Nanobody designs against a Methanocella zinc ribbon domain-containing protein

Target sequence: MSELLAKVDMVAQSIELYEDELRIQLLMARKHVIPLKDIVDLEFRRAWFFLAGKLVVVYRENDTLKKVYLPFNFLVGRCVESLVAIMIERLAYVYGNKEAIEFLQMADDAGGMVQCPYCSSMISPEMLICPGCGTPKR

Starting nanobody, numbered sequentially along the chain: QVQLVESGGGLVQPGRSLRLSCAASGYDYDILLMAWYRQAPGKQRELVASILLNGTTRYADSVKGRFTISRDNGKNTVYLQMNSLKPEDTAVYYCNVFRRNYWGQGTQVTVSS

In silico complex, binder last:
């Protein structure tokens, strides 16, 4: 049984990090259970008093790339940040190395994602138009 | 456009110190991990030190106690304070950030009498 490493409970949503999977419950939505081995990218923005933070998890499911978006307020922001720090360390182990360097170096190769030259969004090479900024890929 | 600019390298005698800097620009989000790597001639590139957004650090065993990584989250800038330098620290030093697979020219550090 996978061990729970960290959890953040919010009013209508939660995020739980296990040794081998990430679980996200969103308001009025299906629970997301994402094996760590399927996570391709993470995007993070800290919460401020008047501006919600966000965590975006990009993952592979059935040969397609998907995203789950977790907004959070500043009251739980440090807890979410701590969970993400643990998750980064776990992702290094899941990819079969002890250091974050291979996870960083594998981002473009392992996930098949490329960086949009205009807005820096990570996008699938199959996309004709960047979903982040609308710019056609060349 | 994402850019990483390394600076602070040089030629120094053993036992001396250098401070490396790396500025990351072109990001519209907080960078979760910033790191320093080095590559000596004929060797593979290796992780030297890393620092997470929350300040958590990791070091290669060969540099623990001598090198200190730090970051300025407001500027997306990472630093490497290198003390008690040894000839085996001679390498080109690179910075990199979470989930990016591109490398600049780096900054040369040479430790020689």
């Amino acid at each position: 049984m996978s061990e729970l490493l960290a959890k953040v409970d919010m009013v209508a949503q939660s995020i739980e990090l296990y040794e081998d999977e990430l679980r996200i419950q969103l308001l009025m939505a299906r629970k997301h259970v994402i094996p760590l081995k399927d996570i391709v990218d993470l995007e993070f923005r800290r919460a401020w008093f008047f501006l919600a933070g966000k965590l975006v998890v990009v993952y592979r499911e059935n040969d397609t790339l998907k995203k789950v978006y977790l907004p959070f307020n500043f009251l739980v922001g440090r807890c979410v940040e701590s969970l993400v720090a643990i998750m980064i360390e776990r992702l290094a182990y899941v990819y079969g190395n002890k250091e974050a360097i291979e996870f960083l170096q594998m981002a473009d190769d392992a996930g098949g994602m490329v960086q949009c030259p205009y807005c820096s969004s990570m996008i699938s090479p199959e996309m004709l138009i960047c979903p982040g900024c609308g710019t056609p890929k060349r | 456009q994402v850019q990483l600019v390394e600076s602070g390298g040089g030629l120094v005698q053993p036992g001396r110190s250098l401070r490396l800097s790396c500025a990351a620009s072109g990001y519209d989000y907080d960078i979760l991990l910033m790191a320093w790597y080095r590559q000596a001639p004929g060797k593979q590139r290796e992780l030297v030190a890393s620092i997470l957004l929350n300040g958590t650090t990791r070091y290669a065993d060969s540099v623990k106690g001598r090198f200190t990584i730090s970051r300025d989250n407001g500027k997306n800038t990472v630093y490497l304070q290198m003390n008690s330098l040894k000839p085996e620290d001679t390498a080109v030093y690179y910075c990199n950030v979470f989930r990016r697979n591109y490398w600049g020219q780096g900054t040369q550090v040479t430790v020689s009498s």

All structures and binding effects here were computed from predicted models of the interface, and none was measured.

The starting design was the initial reference. The first mutant combined D30->S in CDR1 with L52->F in CDR2. D30 had bonded to the target's F44 backbone and formed a salt bridge with R46, while L52 lay against the target's A85 and I88. The mutant was predicted to bind more weakly and was dropped. It could not be placed reliably, and the cost of the lost charge could not be separated from that of the added ring.

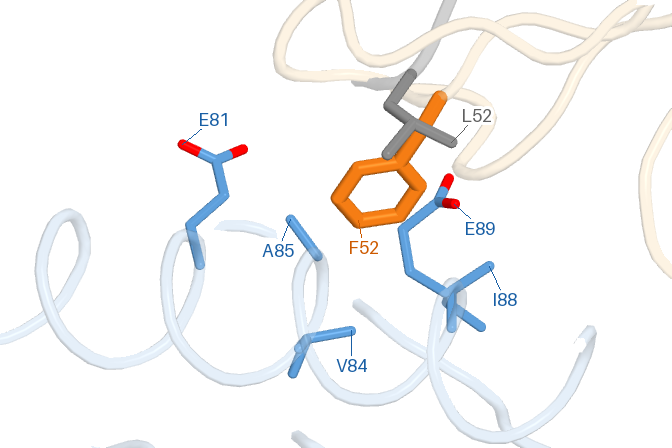
L52->F near target E81, V84, A85, I88 and E89, with the old side chain gray, the new one orange and target residues blue. Each close-up shows one of several predicted models, with close polar atoms joined by dashes; some don't hold up in repeat predictions, and the text doesn't count them.

Next, D30->N was paired with R99->D in CDR3. These residues had formed salt bridges with the target's R46 and D41, respectively. Predicted binding was weaker, and the reference stayed. No dependable pose emerged, perhaps because one replacement removed a charge and the other reversed one.

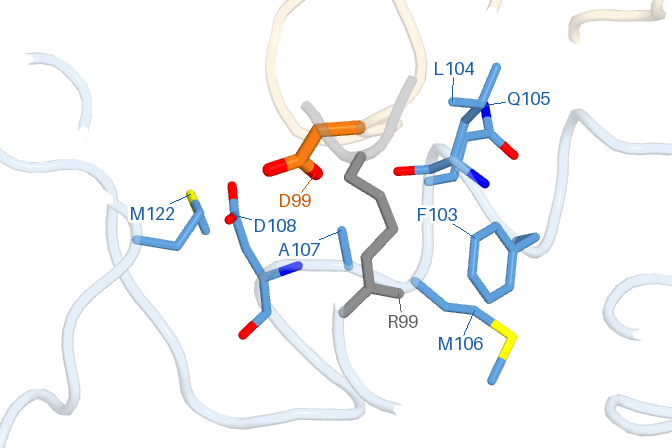
R99->D laid onto the reference pose, near target F103 through D108 and M122.

L53->I in CDR2 came with V97->I in CDR3. L53 had touched the target's F44, R46 and E81, and V97 had only grazed L104. This mutant was predicted to bind much more tightly and became the reference. I53 kept F44 and R46 and added a backbone hydrogen bond to R46, while I97 had no lasting contact. The binder's Y29 and D30 also settled against target F44. The branched I53 may have seated the loops better, though neither replacement was tested alone.

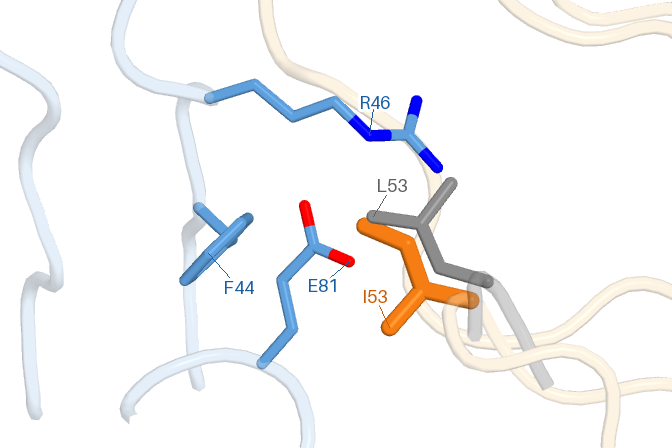
L53->I beside target F44, R46 and E81.

N54->M replaced a CDR2 residue that touched the target's A85. The prediction was for much weaker binding, so N54 stayed. The mutant had no trustworthy pose; a long, nonpolar side chain may fit poorly beside that helix.

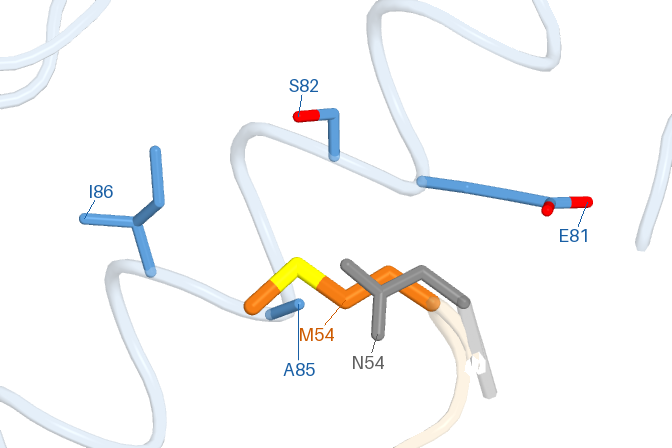
N54->M laid onto the reference pose, near target E81, S82, A85 and I86.

L33->I in CDR1 was combined with F98->Q in CDR3. L33 had touched the target's L104, and F98 the hydrophobic L42, I88, F103 and L104. Predicted binding was essentially unchanged, and the reference was kept. Q98 retained only L104, but I33 also reached A100 and I101, and the binder's R99 gained a salt bridge with target E43. Gains and losses may have cancelled.

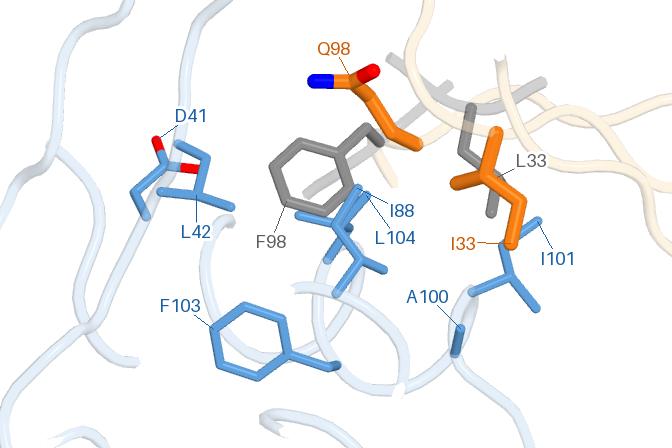
F98->Q and L33->I among target L42, I88, A100, I101, F103 and L104.

Y59->K changed a CDR2 residue with no regular target contact. The mutant was predicted to bind more tightly and took over as the reference. K59 formed a salt bridge with the target's D109, and the pose shifted, bringing the binder's L47 against target E99 and F103. The new charge pair probably helped secure this edge of the interface.

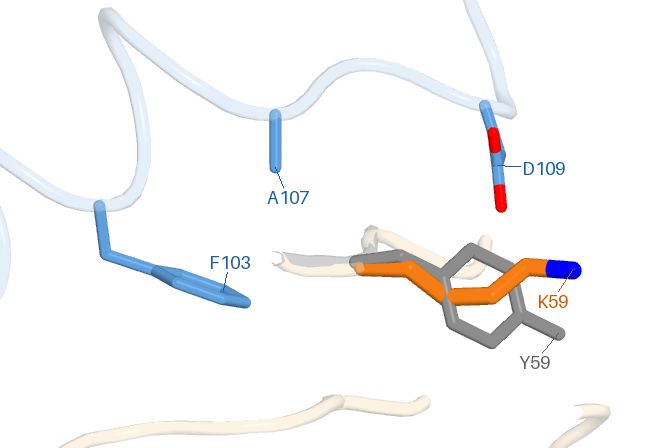
Y59->K near target F103, A107 and D109, with the earlier binder laid onto the new pose.

Another mutant carried L32->Y in CDR1 and R100->K in CDR3. L32 had nestled among the target's L42, F44, V84 and I88, and R100 had a salt bridge with D41. Binding was predicted to be far weaker, and both were discarded. The pose was uncertain. Since lysine keeps the charge, a bulky tyrosine crowding the hydrophobic patch seemed the likelier cause.

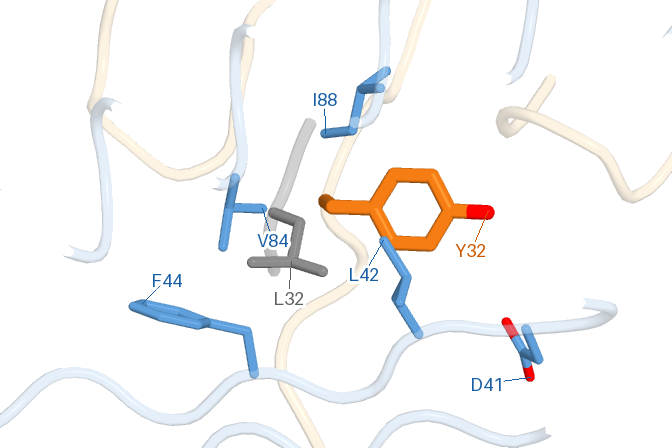
L32->Y among target D41, L42, F44, V84 and I88.

L52->I altered a side chain resting on the target's A85, I88 and E89. This mutant was predicted to bind much more weakly and was set aside. I52 only brushed A85 and E89, the pose moved, and the binder's N54 lost target E81 and S82. Branching close to the backbone probably kept isoleucine from lying along the helix.

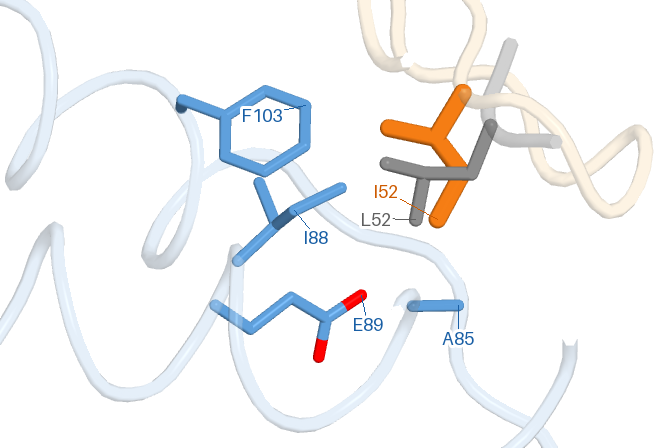
L52->I near target A85, I88, E89 and F103.

K59->S replaced the lysine paired with the target's D109. Predicted binding became much weaker, so the reference kept K59. Serine made no persistent contact, and the binder's L47, R58 and F98 lost contacts too. Like the original tyrosine, it lacked the positive charge that apparently suited this position.

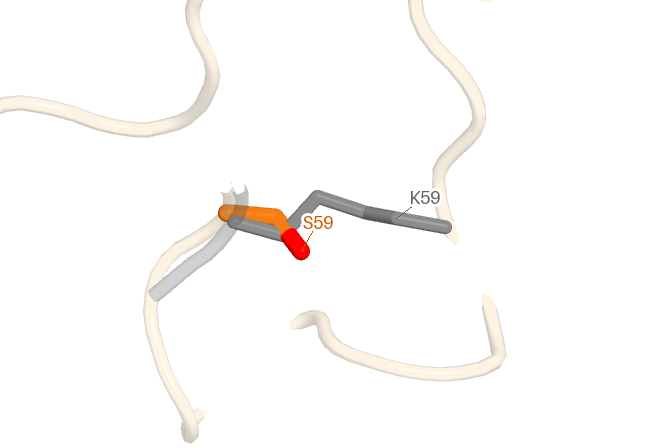
K59->S with the earlier binder laid onto the new pose, where no target residue is near enough to draw.

D30->N was then combined with I53->Y. Both old residues had touched the target's F44 and R46 and hydrogen-bonded to R46. The mutant was predicted to bind far more weakly and was not kept. Its placement was unreliable, possibly because both replacements disturbed the same small patch.

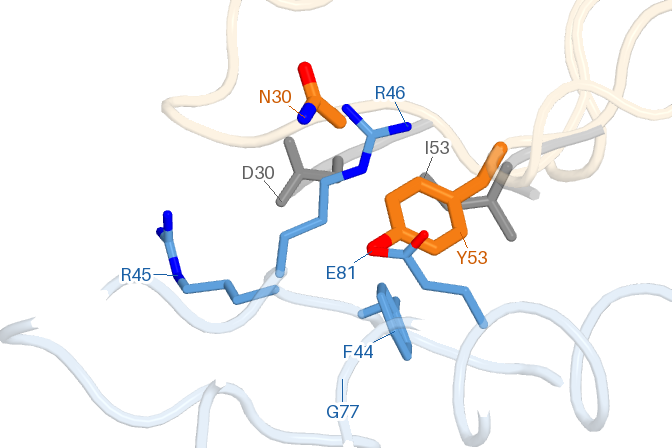
I53->Y and D30->N laid onto the reference pose, near target F44, R45, R46 and E81.

R99->Q changed an arginine that now hydrogen-bonded to the target's V40 backbone and touched Y95. Much weaker binding was predicted, and R99 stayed. Glutamine bonded to the backbone of target L42 instead, and contacts rearranged elsewhere. Arginine's reach and charge probably suited this site near the target's acidic D41.

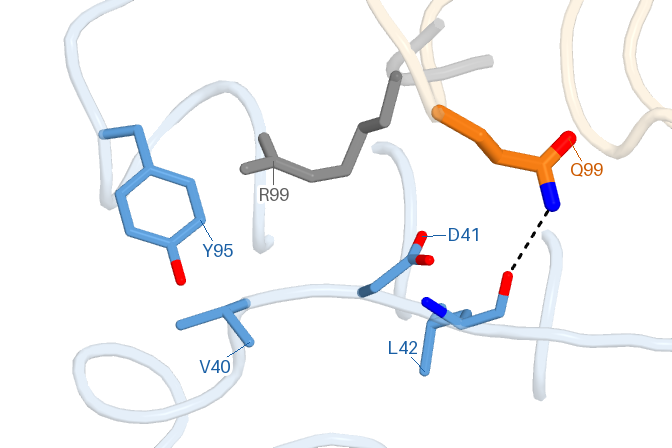
R99->Q near target V40, D41, L42 and Y95.

Y29->F in CDR1 accompanied T56->G in CDR2. Y29 had touched the target's E43 and F44 and hydrogen-bonded to E43, whereas T56 had scarcely reached M113. The pair was predicted to bind much more weakly and was dropped. F29 kept both neighbors and reached the target's K54, but lost the hydrogen bond; G56 made no stable contact. The missing hydroxyl or a floppier CDR2 could have been responsible.

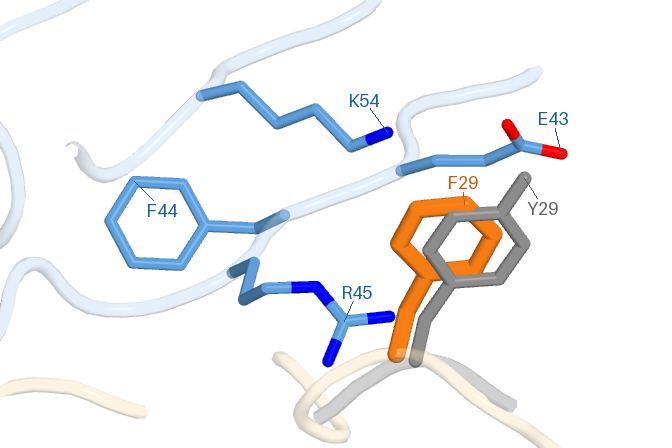
Y29->F near target E43, F44, R45 and K54.

R58->S in CDR2 was tried with F98->L. R58 had formed salt bridges with the target's E89 and D108 and touched F103 and L104, while F98 met L42 and I88. Predicted binding was far weaker, with no settled pose, and the reference stood. Because an earlier mutant had tolerated glutamine at 98, losing the arginine seemed the likelier cause.

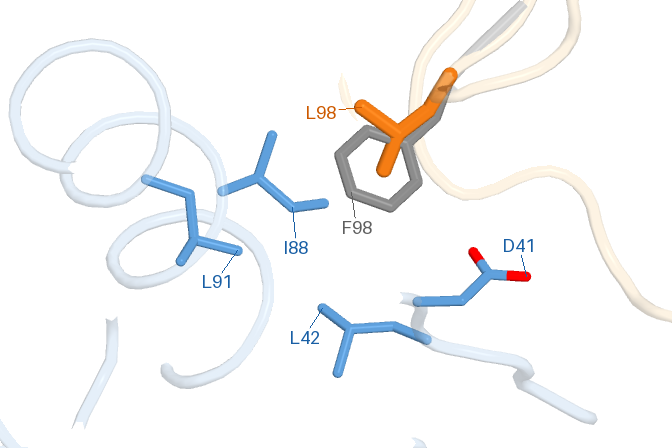
F98->L laid onto the reference pose, near target D41, L42, I88 and L91.

L52->Y was paired with F98->W. L52 had covered the target's A85, I88 and E89, and F98 had touched L42 and I88. The mutant was predicted to bind more tightly and became the reference. Y52 kept those neighbors and hydrogen-bonded to E89, W98 extended to L91, and the binder's N54 gained a hydrogen bond to target S82. Tyrosine's hydroxyl, absent from the phenylalanine tried earlier, and tryptophan's broader ring could both have contributed.

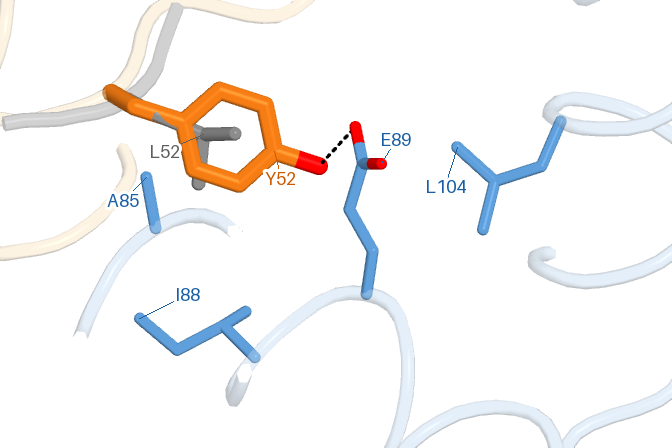
L52->Y beside target A85, I88, E89 and L104.

I53->T came with R99->Q. I53 had touched the target's F44, R46 and E81, and R99 had engaged V40 and Y95. This mutant was predicted to bind more weakly and was discarded. It adopted a different pose, with T53 out of steady contact and Q99 again bonded to the target's L42 backbone. Glutamine had already been unfavorable alone, so threonine's share was unclear.

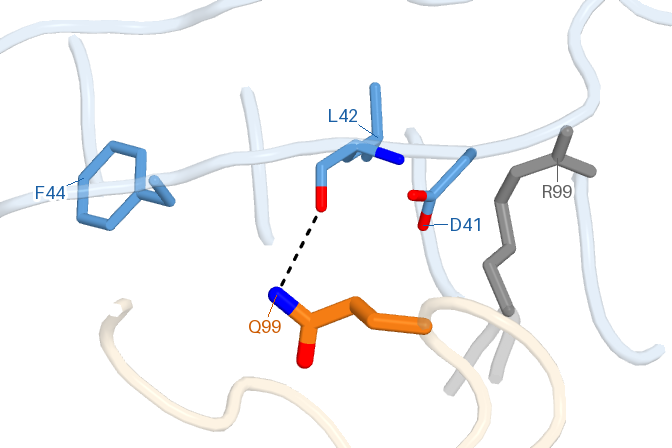
R99->Q near target D41, L42 and F44, with the earlier binder laid onto the new pose.

D30->Q was combined with R99->L. D30 had bonded to the backbone of the target's F44 and R46, and R99 to that of V40. The prediction was for far weaker binding, and neither was kept. Q30 still bonded to F44 and R46, while L99 touched D41, L42 and L91 without the V40 bond. The binder's D28 also lost its bond to target R45. The new nonpolar contacts apparently could not make up for the lost charges and hydrogen bonds.

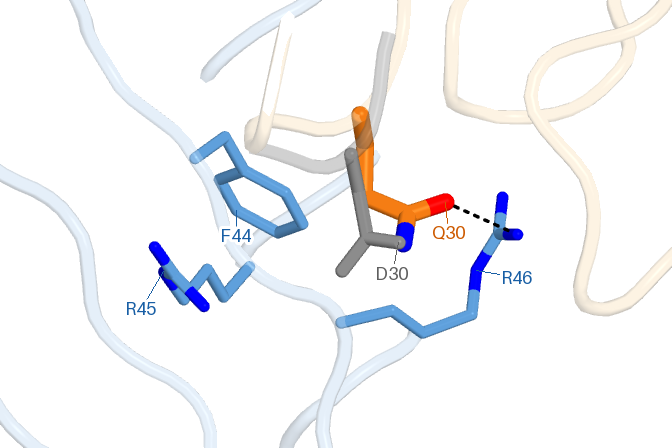
D30->Q beside target F44, R45 and R46.

Y52->I was paired with R100->V. Y52 had lain along the target's A85, I88 and E89, hydrogen-bonding to E89, and R100 had a salt bridge with D41. The mutant was predicted to bind much more weakly, leaving the reference unchanged. I52 retained only A85, V100 had no consistent contact, and the binder's N54 lost its bond to target S82. This echoed isoleucine's earlier poor fit, although the lost salt bridge may also have mattered.

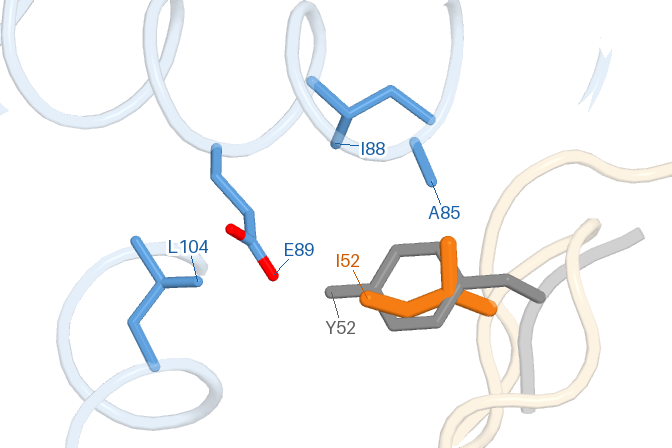
Y52->I near target A85, I88, E89 and L104.

The best design overall carried L52->Y, L53->I, Y59->K, V97->I and F98->W. Its interface was modelled with confidence, and it was predicted to bind much more tightly than the start.

Final sequence: QVQLVESGGGLVQPGRSLRLSCAASGYDYDILLMAWYRQAPGKQRELVASIYINGTTRKADSVKGRFTISRDNGKNTVYLQMNSLKPEDTAVYYCNIWRRNYWGQGTQVTVSS

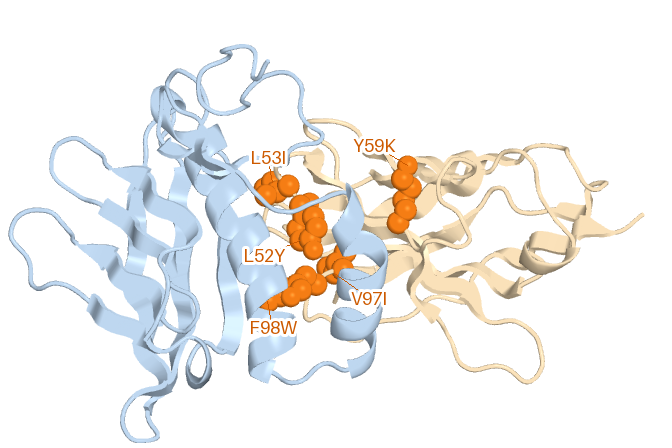
The final complex, with the target pale blue, the binder pale orange and side chains changed from the start as orange spheres.

The predictions favored hydrophobic cover for the target's L42, F44, V84, I88 and L91, supplied by the binder's L32 and W98, with I53 against target F44 and R46. Along the target's E81 to E89 helix, they favored side chains that could both pack and hydrogen-bond: Y52 to E89 and N54 to S82. Near the target's E43 to R46, the binder's D28, Y29 and D30 supplied hydrogen bonds, although Y29 and D30 were only ever replaced alongside other residues.

The target's acidic surface favored positive binder residues, with R58 facing E89, R100 facing D41 and R99 reaching the V40 backbone. Lysine at binder position 59 was predicted to bind more tightly than tyrosine or serine, though its salt bridge to target D109 was not a steady feature of the final model. The clearest things to avoid, each unfavorable alone in the predictions, were isoleucine at binder position 52, methionine at 54, serine at 59 and glutamine at 99. Paired replacements also argued, less firmly, against tyrosine at 32 or 53 and against giving up D30 or R58.